# Designing an antibody against a SpoIIAA-like protein

The target is a SpoIIAA-like protein from Flavobacteriaceae, possibly a single domain of a longer chain. Its site is a mostly helical surface, edged by loops, where charged and hydrophobic side chains lie close together.

Target sequence: MRIEDSIYKDKYVKKITIEIGELYFFERFIVSEINEGAHFTWTIAEKIINHAYDHYGKDIKVVYIANRINTYNINPQDWLNFYKERHHLEGLAIVAYTKLGLMNVVLEKIFTQTRLKKFNNLDDAIKWALSLEDSRNLKATNEF

Starting antibody Fv: VH: QVQLQESGAEVMKPGASVKISCKATGYTFTSGLIEWVKQRPGHGLEWIGEISLKWGRTYYNEKFKGKATFTADTSSNTAYMQLSSLTSEDSAVYYCARTGPSYNYWGQGTTLTVSS VL: DIELTQSPATLSVTPGDSVSLSCRASQSIANLLHWYQQKSHESPRLLIKYATTLESGIPSRFSGSGSGTDFTLSINSVETEDFGMYFCQQLIPPNTTFGGGTKLEIK

This is the structural model for those sequences.
């Protein structure tokens, strides 16, 4: 389910259009919806990290939720770079609506070594994101 | 220009402990890892583990748990590796490295000699 | 866990020869492999990243090929500065591993 078609449509505080999709900024988590057939590279991830720092500041870690409404490409080296830079994030959620076509052995190993979790719906991913953070510093958390 | 500068060579007795430093200069990081690698003649290169310079989070190769301990000082951009209960098998060159999407930097190496 | 076997252990050549160095992984690592050069008393120098991509500043006589389990570093027309040790590294976290190395020496 897309953010704009969900109960969360009016709950994000900022929407940014990037060249390969949309970013929806909530109080302490980001949801991305990437375009069909795009290439999600480390260069794109770096831009997203910079947007997150501009919005949240460098001292607050957030959860990133990849809402995979569409099919797009991530190469093994880009997954590795996401792993190496994992400390920018409190957690990483992947929401898949189809069988992800069994993740290859490389991706499975990367998954077991990070605070990364797979979901089949957006609501569960958002619930998990909220469970990871200490809510005492979230002035806008009550807006859910 | 990013550089990794390690501390000088050490000669130690068995049973002692040693602390090797790795200072990063030339760029201020908001993230990234310092990795540690052991090289003995005839045994090649072995990855010891990693530490996040900013967050202090560590991961150790199981082989080196209990042997190596990582710490970091973010104010000086310096990572440390302590090796405990030294034996002759700990005699090696130890590298710190920083590897990532657009960078691959290695320190000059610290030679550790453990002799009885 | 993932073992890398490099062959040959030593390769003796004359400057101007073309050579290939092998690295084999015990299981598939996709393209997650780096090639390094190490000269005596120096730290490793990255030559090829992700199996096939030449690192900036590395001469074009170096090239990498392969994916999965079988990888090759090729040097077209070896120069005197190329003699030294060559290592492959697999990049699957958390425990990255290195091959035992190939010594490239003057004949």
């Amino acid at each position: 389910m897309r953010i704009e078609d969900s109960i969360y449509k009016d709950k994000y505080v900022k929407k940014i259009t990037i060249e390969i999709g949309e970013l929806y900024f909530f109080e302490r988590f980001i949801v991305s919806e990437i375009n069909e057939g795009a290439h999600f590279t480390w260069t794109i991830a770096e831009k997203i990290i910079n947007h997150a720092y501009d919005h949240y500041g460098k001292d607050i870690k957030v959860v990133y939720i990849a809402n995979r409404i569409n099919t797009y490409n991530i190469n093994p080296q880009d997954w590795l770079n996401f792993y190496k830079e994992r400390h920018h994030l409190e957690g990483l959620a992947i929401v898949a609506y189809t069988k992800l076509g069994l993740m290859n052995v490389v991706l499975e190993k990367i998954f077991t070594q990070t605070r990364l979790k797979k979901f089949n719906n957006l609501d569960d991913a958002i619930k998990w994101a909220l469970s990871l953070e200490d809510s005492r510093n979230l002035k806008a958390t009550n807006e859910f | 220009q990013v550089q990794l500068q390690e501390s000088g060579a050490e000669v130690m007795k068995p049973g002692a402990s040693v602390k090797i430093s790795c200072k990063a200069t030339g760029y201020t990081f908001t993230s990234g890892l310092i990795e540690w690698v052991k090289q003995r003649p005839g045994h090649g290169l072995e990855w010891i583990g990693e530490i996040s310079l900013k967050w202090g989070r560590t991961y150790y190769n199981e082989k080196f748990k209990g042997k190596a301990t990582f710490t970091a000082d973010t104010s000086s951009n310096t990572a440390y590796m302590q090796l405990s209960s030294l034996t002759s098998e700990d005699s090696a060159v130890y590298y710190c490295a920083r590897t990532g999407p657009s960078y691959n930097y290695w320190g000059q190496g610290t030679t550790l000699t453990v002799s009885s | 866990d993932i073992e890398l076997t490099q062959s040959p252990a030593t390769l003796s050549v004359t400057p101007g020869d073309s050579v290939s160095l092998s690295c084999r992984a015990s299981q598939s690592i996709a393209n997650l492999l780096h090639w390094y050069q190490q000269k005596s008393h120096e730290s490793p120098r990255l030559l090829i990243k992700y199996a096939t991509t030449l690192e900036s500043g590395i001469p074009s006589r170096f090239s990498g090929s392969g994916s999965g389990t079988d990888f090759t570093l090729s040097i077209n027309s070896v120069e005197t500065e190329d003699f030294g040790m060559y290592f492959c590294q697999q990049l699957i976290p958390p425990n990255t591993t290195f091959g035992g190395g190939t010594k490239l020496e003057i004949k």

Structures and outcomes alike are computed rather than measured, with each change judged from its predicted interface. Numbering runs sequentially along each chain, not by an antibody scheme. Each mutant is built on, and compared with, the best design so far, called the working design.

## Charged pairs and the light-chain CDR1

The first mutant combines heavy-chain E50Y and T99D with light-chain S28I. In the prediction, this set seems highly unfavorable to binding. Beforehand, heavy-chain Glu50 forms a salt bridge with target Arg86, heavy-chain Thr99 hydrogen-bonds to target Lys84, and light-chain Ser28 grazes target Val106. The mutant cannot be placed reliably on the target. Losing the salt bridge is a plausible cause, but the substitutions cannot be separated, and none is kept.

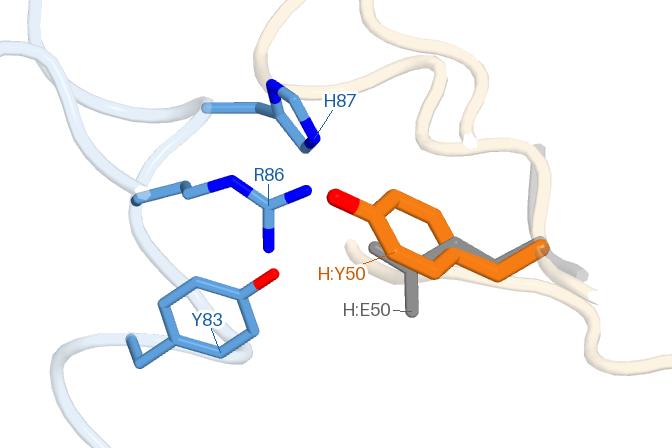
Heavy-chain E50Y is laid onto the earlier pose, with the old side chain gray, the new one orange, and target Tyr83, Arg86 and His87 blue. Dashes in these pictures mark polar contacts in a single prediction; the description keeps to bonds found in a majority of the models.

Given light-chain A30W, binding is expected to improve. Alanine reaches only target Pro76, whereas tryptophan also lies against Val106 and Lys109. Nearby, the backbone of light-chain Ser28 gains a hydrogen bond to target Lys109. The broad indole ring probably covers nonpolar surface that a methyl group leaves exposed. This mutant becomes the working design.

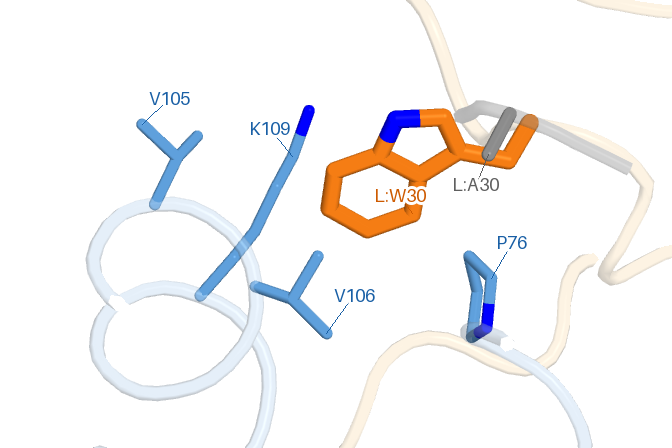
Light-chain A30W is shown with target Pro76, Val105, Val106 and Lys109.

With heavy-chain S31R and light-chain W30R and N31Q, predicted engagement with the target fades sharply. The antibody adopts a different pose. Light-chain Arg30 trades the tryptophan's packing for a hydrogen bond to the backbone of target Ile110, and light-chain Gln31 lacks the asparagine's bond to target Gln77. Heavy-chain Arg31 finds no lasting partner, where serine brushes target His87 and His88. The working design stands.

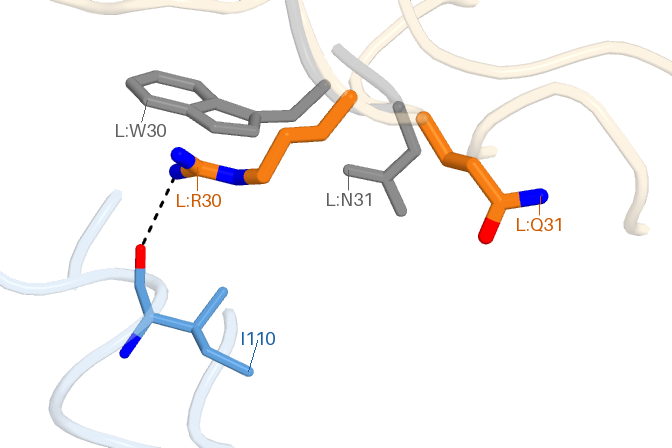
Light-chain W30R and N31Q appear with target Ile110, the old binder laid onto the new pose.

Light-chain N31D alone is predicted to make a worse binder. Aspartate keeps the hydrogen bond to target Gln77, but light-chain Ser28 and Trp30 both lose contact with target Lys109, and heavy-chain Tyr59 leaves target Asn142. The added charge may disturb how the loop sits even though its own bond survives. Asparagine stays.

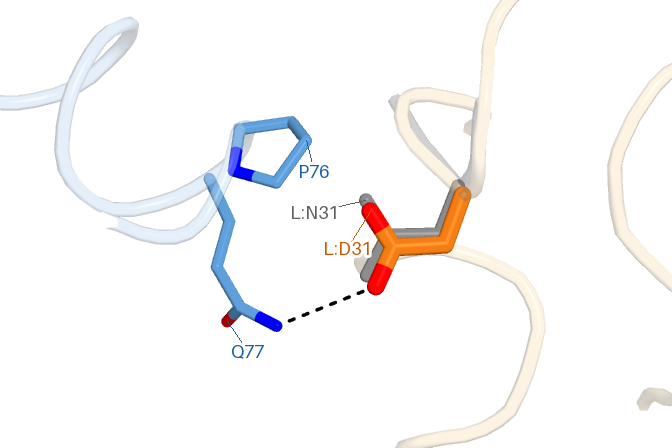
Light-chain N31D is shown with target Pro76 and Gln77.

## The light-chain CDR3 at target Leu80

Placed in the working design, light-chain L91G seems strongly unfavorable to modelled binding. Leucine rests against target Leu80, which glycine hardly reaches. The pose shifts, and hydrogen bonds disappear between the heavy-chain Thr99 backbone and target Lys84, and between heavy-chain Tyr103 and target Glu85. The leucine may therefore help seat both chains, and it is retained.

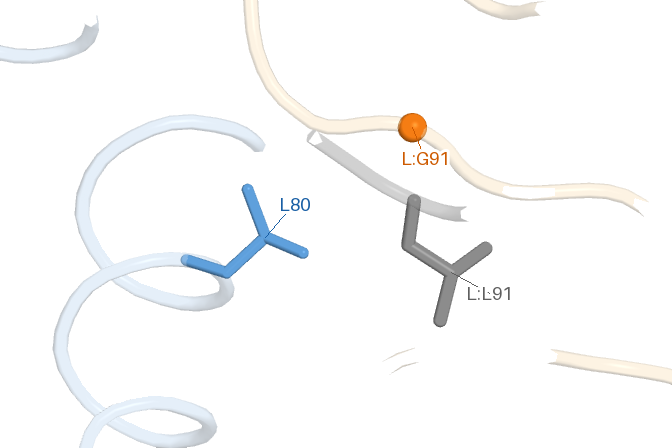
Light-chain L91G is shown with target Leu80.

Given light-chain L91T, the expectation is for greatly diminished binding. Threonine still contacts target Leu80, and light-chain Trp30 gains target Leu102, while contacts such as heavy-chain Pro101 with target Glu85 are lost. Merely touching Leu80 appears insufficient: a shorter, more polar side chain probably fits less well than leucine. The substitution is dropped.

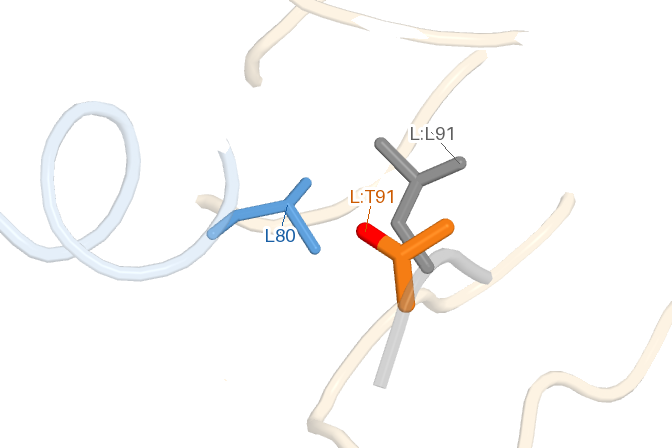
Light-chain L91T is drawn beside target Leu80.

## The heavy-chain CDR1 and CDR2

The heavy-chain T58E mutant's predicted engagement remains about steady. Threonine only skims Thr141 and Asn142 near the target's C-terminus, and glutamate has no consistent partner. Elsewhere, heavy-chain Ser52 gains target His87, light-chain Trp30 gains target Ile110, and heavy-chain Tyr59 loses target Asn142. The position looks peripheral, and threonine stays.

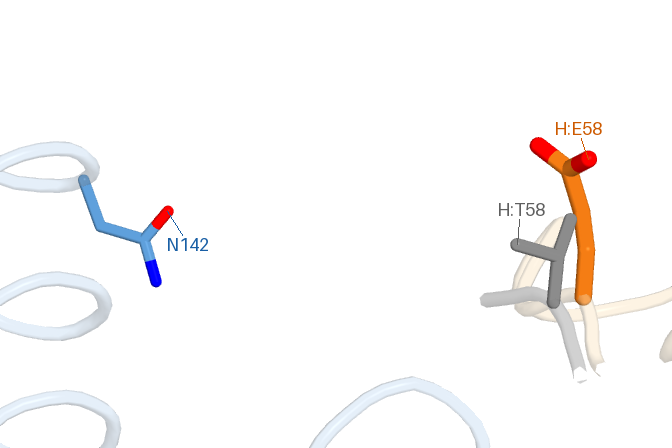
Heavy-chain T58E is shown with target Asn142.

Heavy-chain L33F with light-chain P94N and N95P gives what is predicted to be a better binder. Leucine makes only glancing contact with target Lys84 and Arg86, whereas phenylalanine settles against Arg86 and His87. Heavy-chain Ser31 and Tyr59 also gain packing with target His87 and Arg86, respectively. In the light chain, position 94 exchanges a faint contact with target Tyr83 for one with Lys109, and position 95 has no stable contact before or after.

An aromatic ring suits the flat faces of arginine and histidine, but moving a proline could also reshape the light-chain loop, so no single substitution can take the credit. All three enter the working design.

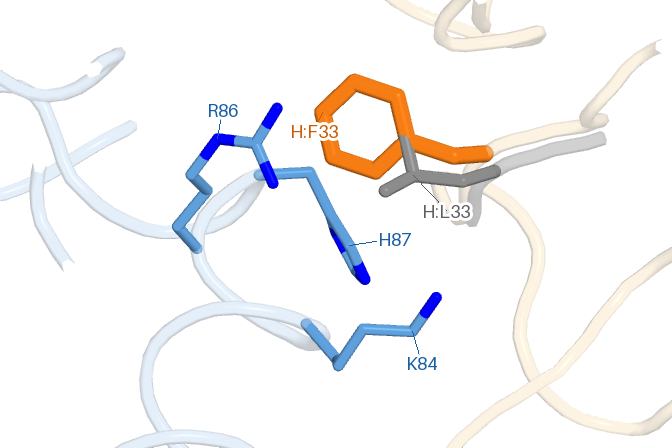
Heavy-chain L33F is shown with target Lys84, Arg86 and His87.

It seems that heavy-chain E50L is very unfavorable to predicted binding. Leucine cannot replace the glutamate's salt bridge to target Arg86, and no dependable pose emerges. Here the position is tested alone, and the result agrees with the earlier mutant carrying tyrosine there. Both suggest that this arginine needs an acidic partner, and glutamate remains.

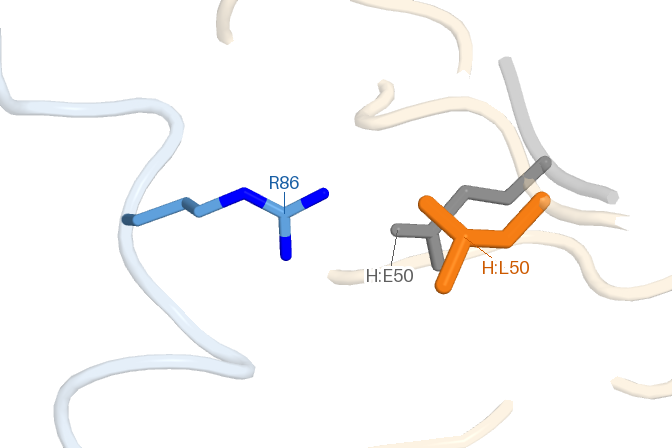
Heavy-chain E50L is laid onto the earlier pose beside target Arg86.

Given heavy-chain F29Y, binding is expected to be essentially unaltered. Phenylalanine has no persistent target contact, while tyrosine hydrogen-bonds to target Asn50 and lies against Tyr53 and His88. These new contacts do not explain the neutral result, and the substitution is not carried forward.

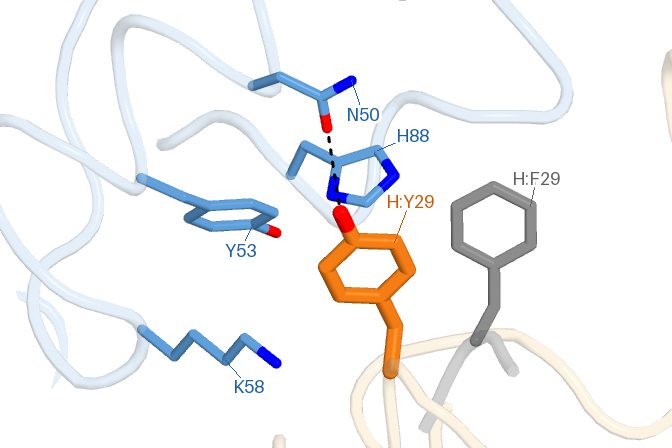
Heavy-chain F29Y is shown with target Asn50, Tyr53, Lys58 and His88.

When heavy-chain F29Y is combined with L53M and S102D in the same chain, modelled engagement likely holds steady. None of the original residues has a regular partner on the target, and neither does Met53 or, this time, Tyr29, which casts doubt on the tyrosine's earlier contacts. Heavy-chain Asp102 approaches the like-charged target Glu46, while heavy-chain Arg57 gains a hydrogen bond to the backbone of target Phe144. These effects may be small or may cancel. The working design is unchanged.

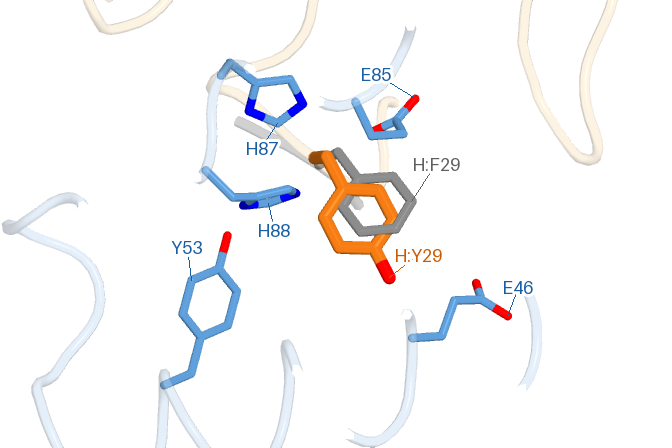
Heavy-chain F29Y is drawn with target Glu46, Tyr53, Glu85, His87 and His88.

## The surfaces around target Lys109 and His87

Heavy-chain G32S with light-chain W30E and T52S is computed to give a far worse binder. Light-chain Trp30 spans target Pro76, Val105, Val106 and Lys109, but glutamate keeps only Pro76, and light-chain Gln27 loses its hydrogen bond to Lys109. Heavy-chain position 32 still grazes target His87, and light-chain position 52 still lacks a partner. Lost aromatic packing is the likeliest explanation, consistent with the earlier arginine mutant, although neither isolates it. The set is discarded.

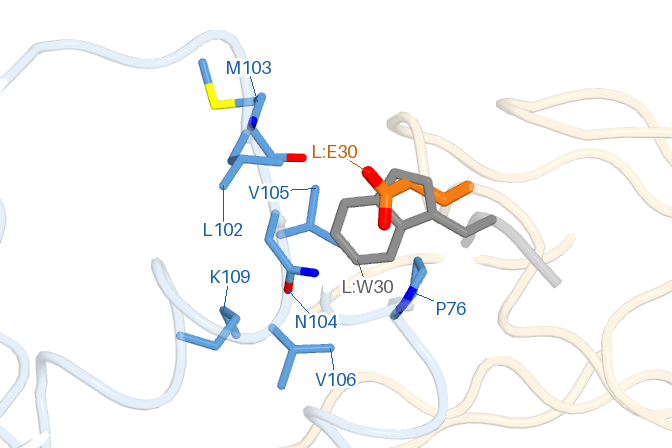
Light-chain W30E is shown with target residues including Pro76, Val105, Val106 and Lys109.

Together, heavy-chain S31D and light-chain Y50N and L91M seem markedly unfavorable to predicted binding. Heavy-chain Asp31 gives up the serine's hydrogen bonds and packing with target His87. Light-chain Asn50 only brushes the target, where tyrosine covers Gln77 and hydrogen-bonds to Asn81. Light-chain Met91 still meets target Leu80, but several light-chain contacts with target Lys109 and Ile110 vanish. With losses in both chains, the cause cannot be assigned to one substitution, and none is kept.

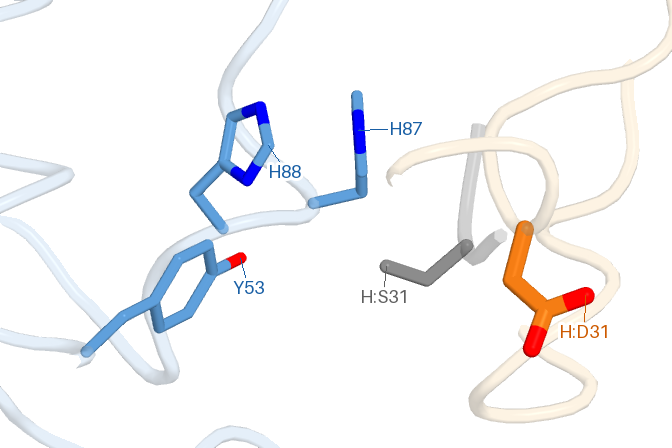
Heavy-chain S31D is shown with target Tyr53, His87 and His88.

Given heavy-chain S52T, K54R and P101A, much weaker binding is expected. Thr52 contacts target His87 more fully than serine does. Arg54 keeps the lysine's hydrogen bond to the backbone of target Lys58 but lacks its salt bridge to target Asp59. Ala101 retains target Trp42 and Asn81 while losing Glu85, and heavy-chain Ser31 loses its packing with target His87. Any of these losses may contribute, and even a swap that preserves charge need not preserve a salt bridge. The set is not adopted.

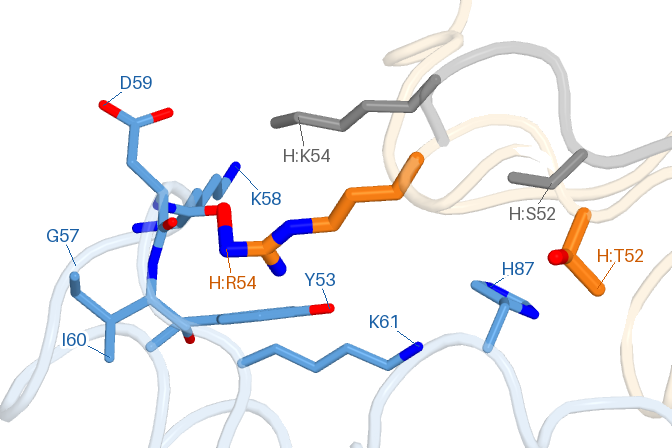
Heavy-chain K54R and S52T are shown with target residues including Lys58, Asp59, Lys61 and His87.

## The interface as a whole

The best design carries heavy-chain L33F and light-chain A30W, P94N and N95P. It is predicted to bind far better than the starting antibody, and its interface is modelled with confidence.

Final antibody Fv: VH: QVQLQESGAEVMKPGASVKISCKATGYTFTSGFIEWVKQRPGHGLEWIGEISLKWGRTYYNEKFKGKATFTADTSSNTAYMQLSSLTSEDSAVYYCARTGPSYNYWGQGTTLTVSS VL: DIELTQSPATLSVTPGDSVSLSCRASQSIWNLLHWYQQKSHESPRLLIKYATTLESGIPSRFSGSGSGTDFTLSINSVETEDFGMYFCQQLIPNPTTFGGGTKLEIK

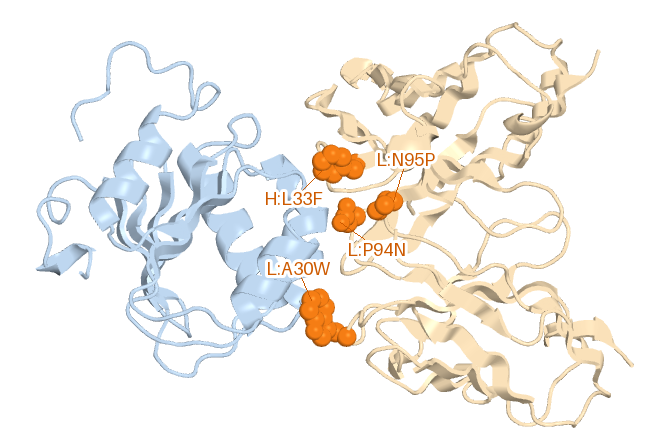
The final complex shows the target in pale blue and the binder in pale orange, with side chains that differ from the start as orange spheres.

On the light chain, the predictions favor a large aromatic side chain at position 30, covering target Pro76, Val105, Val106 and Lys109. They also favor leucine at position 91 against target Leu80, and neutral asparagine over aspartate at position 31 beside target Gln77.

On the heavy chain, they favor an acid at position 50 facing target Arg86. Heavy-chain Phe33 against target Arg86 and His87 is supported only together with light-chain Asn94 and Pro95. Combined mutants likewise suggest keeping heavy-chain Ser31 for hydrogen bonding, Lys54 for its salt bridge and Pro101 for packing, along with the aromatic light-chain Tyr50. Heavy-chain Glu35 and Thr99 supply polar partners for target Lys84, though neither is tested alone.

The predictions argue against removing the acid opposite target Arg86, shrinking light-chain Leu91, or putting charge at light-chain positions 30 and 31. Extra contacts at the rim, such as those of heavy-chain Tyr29, bring no clear predicted gain.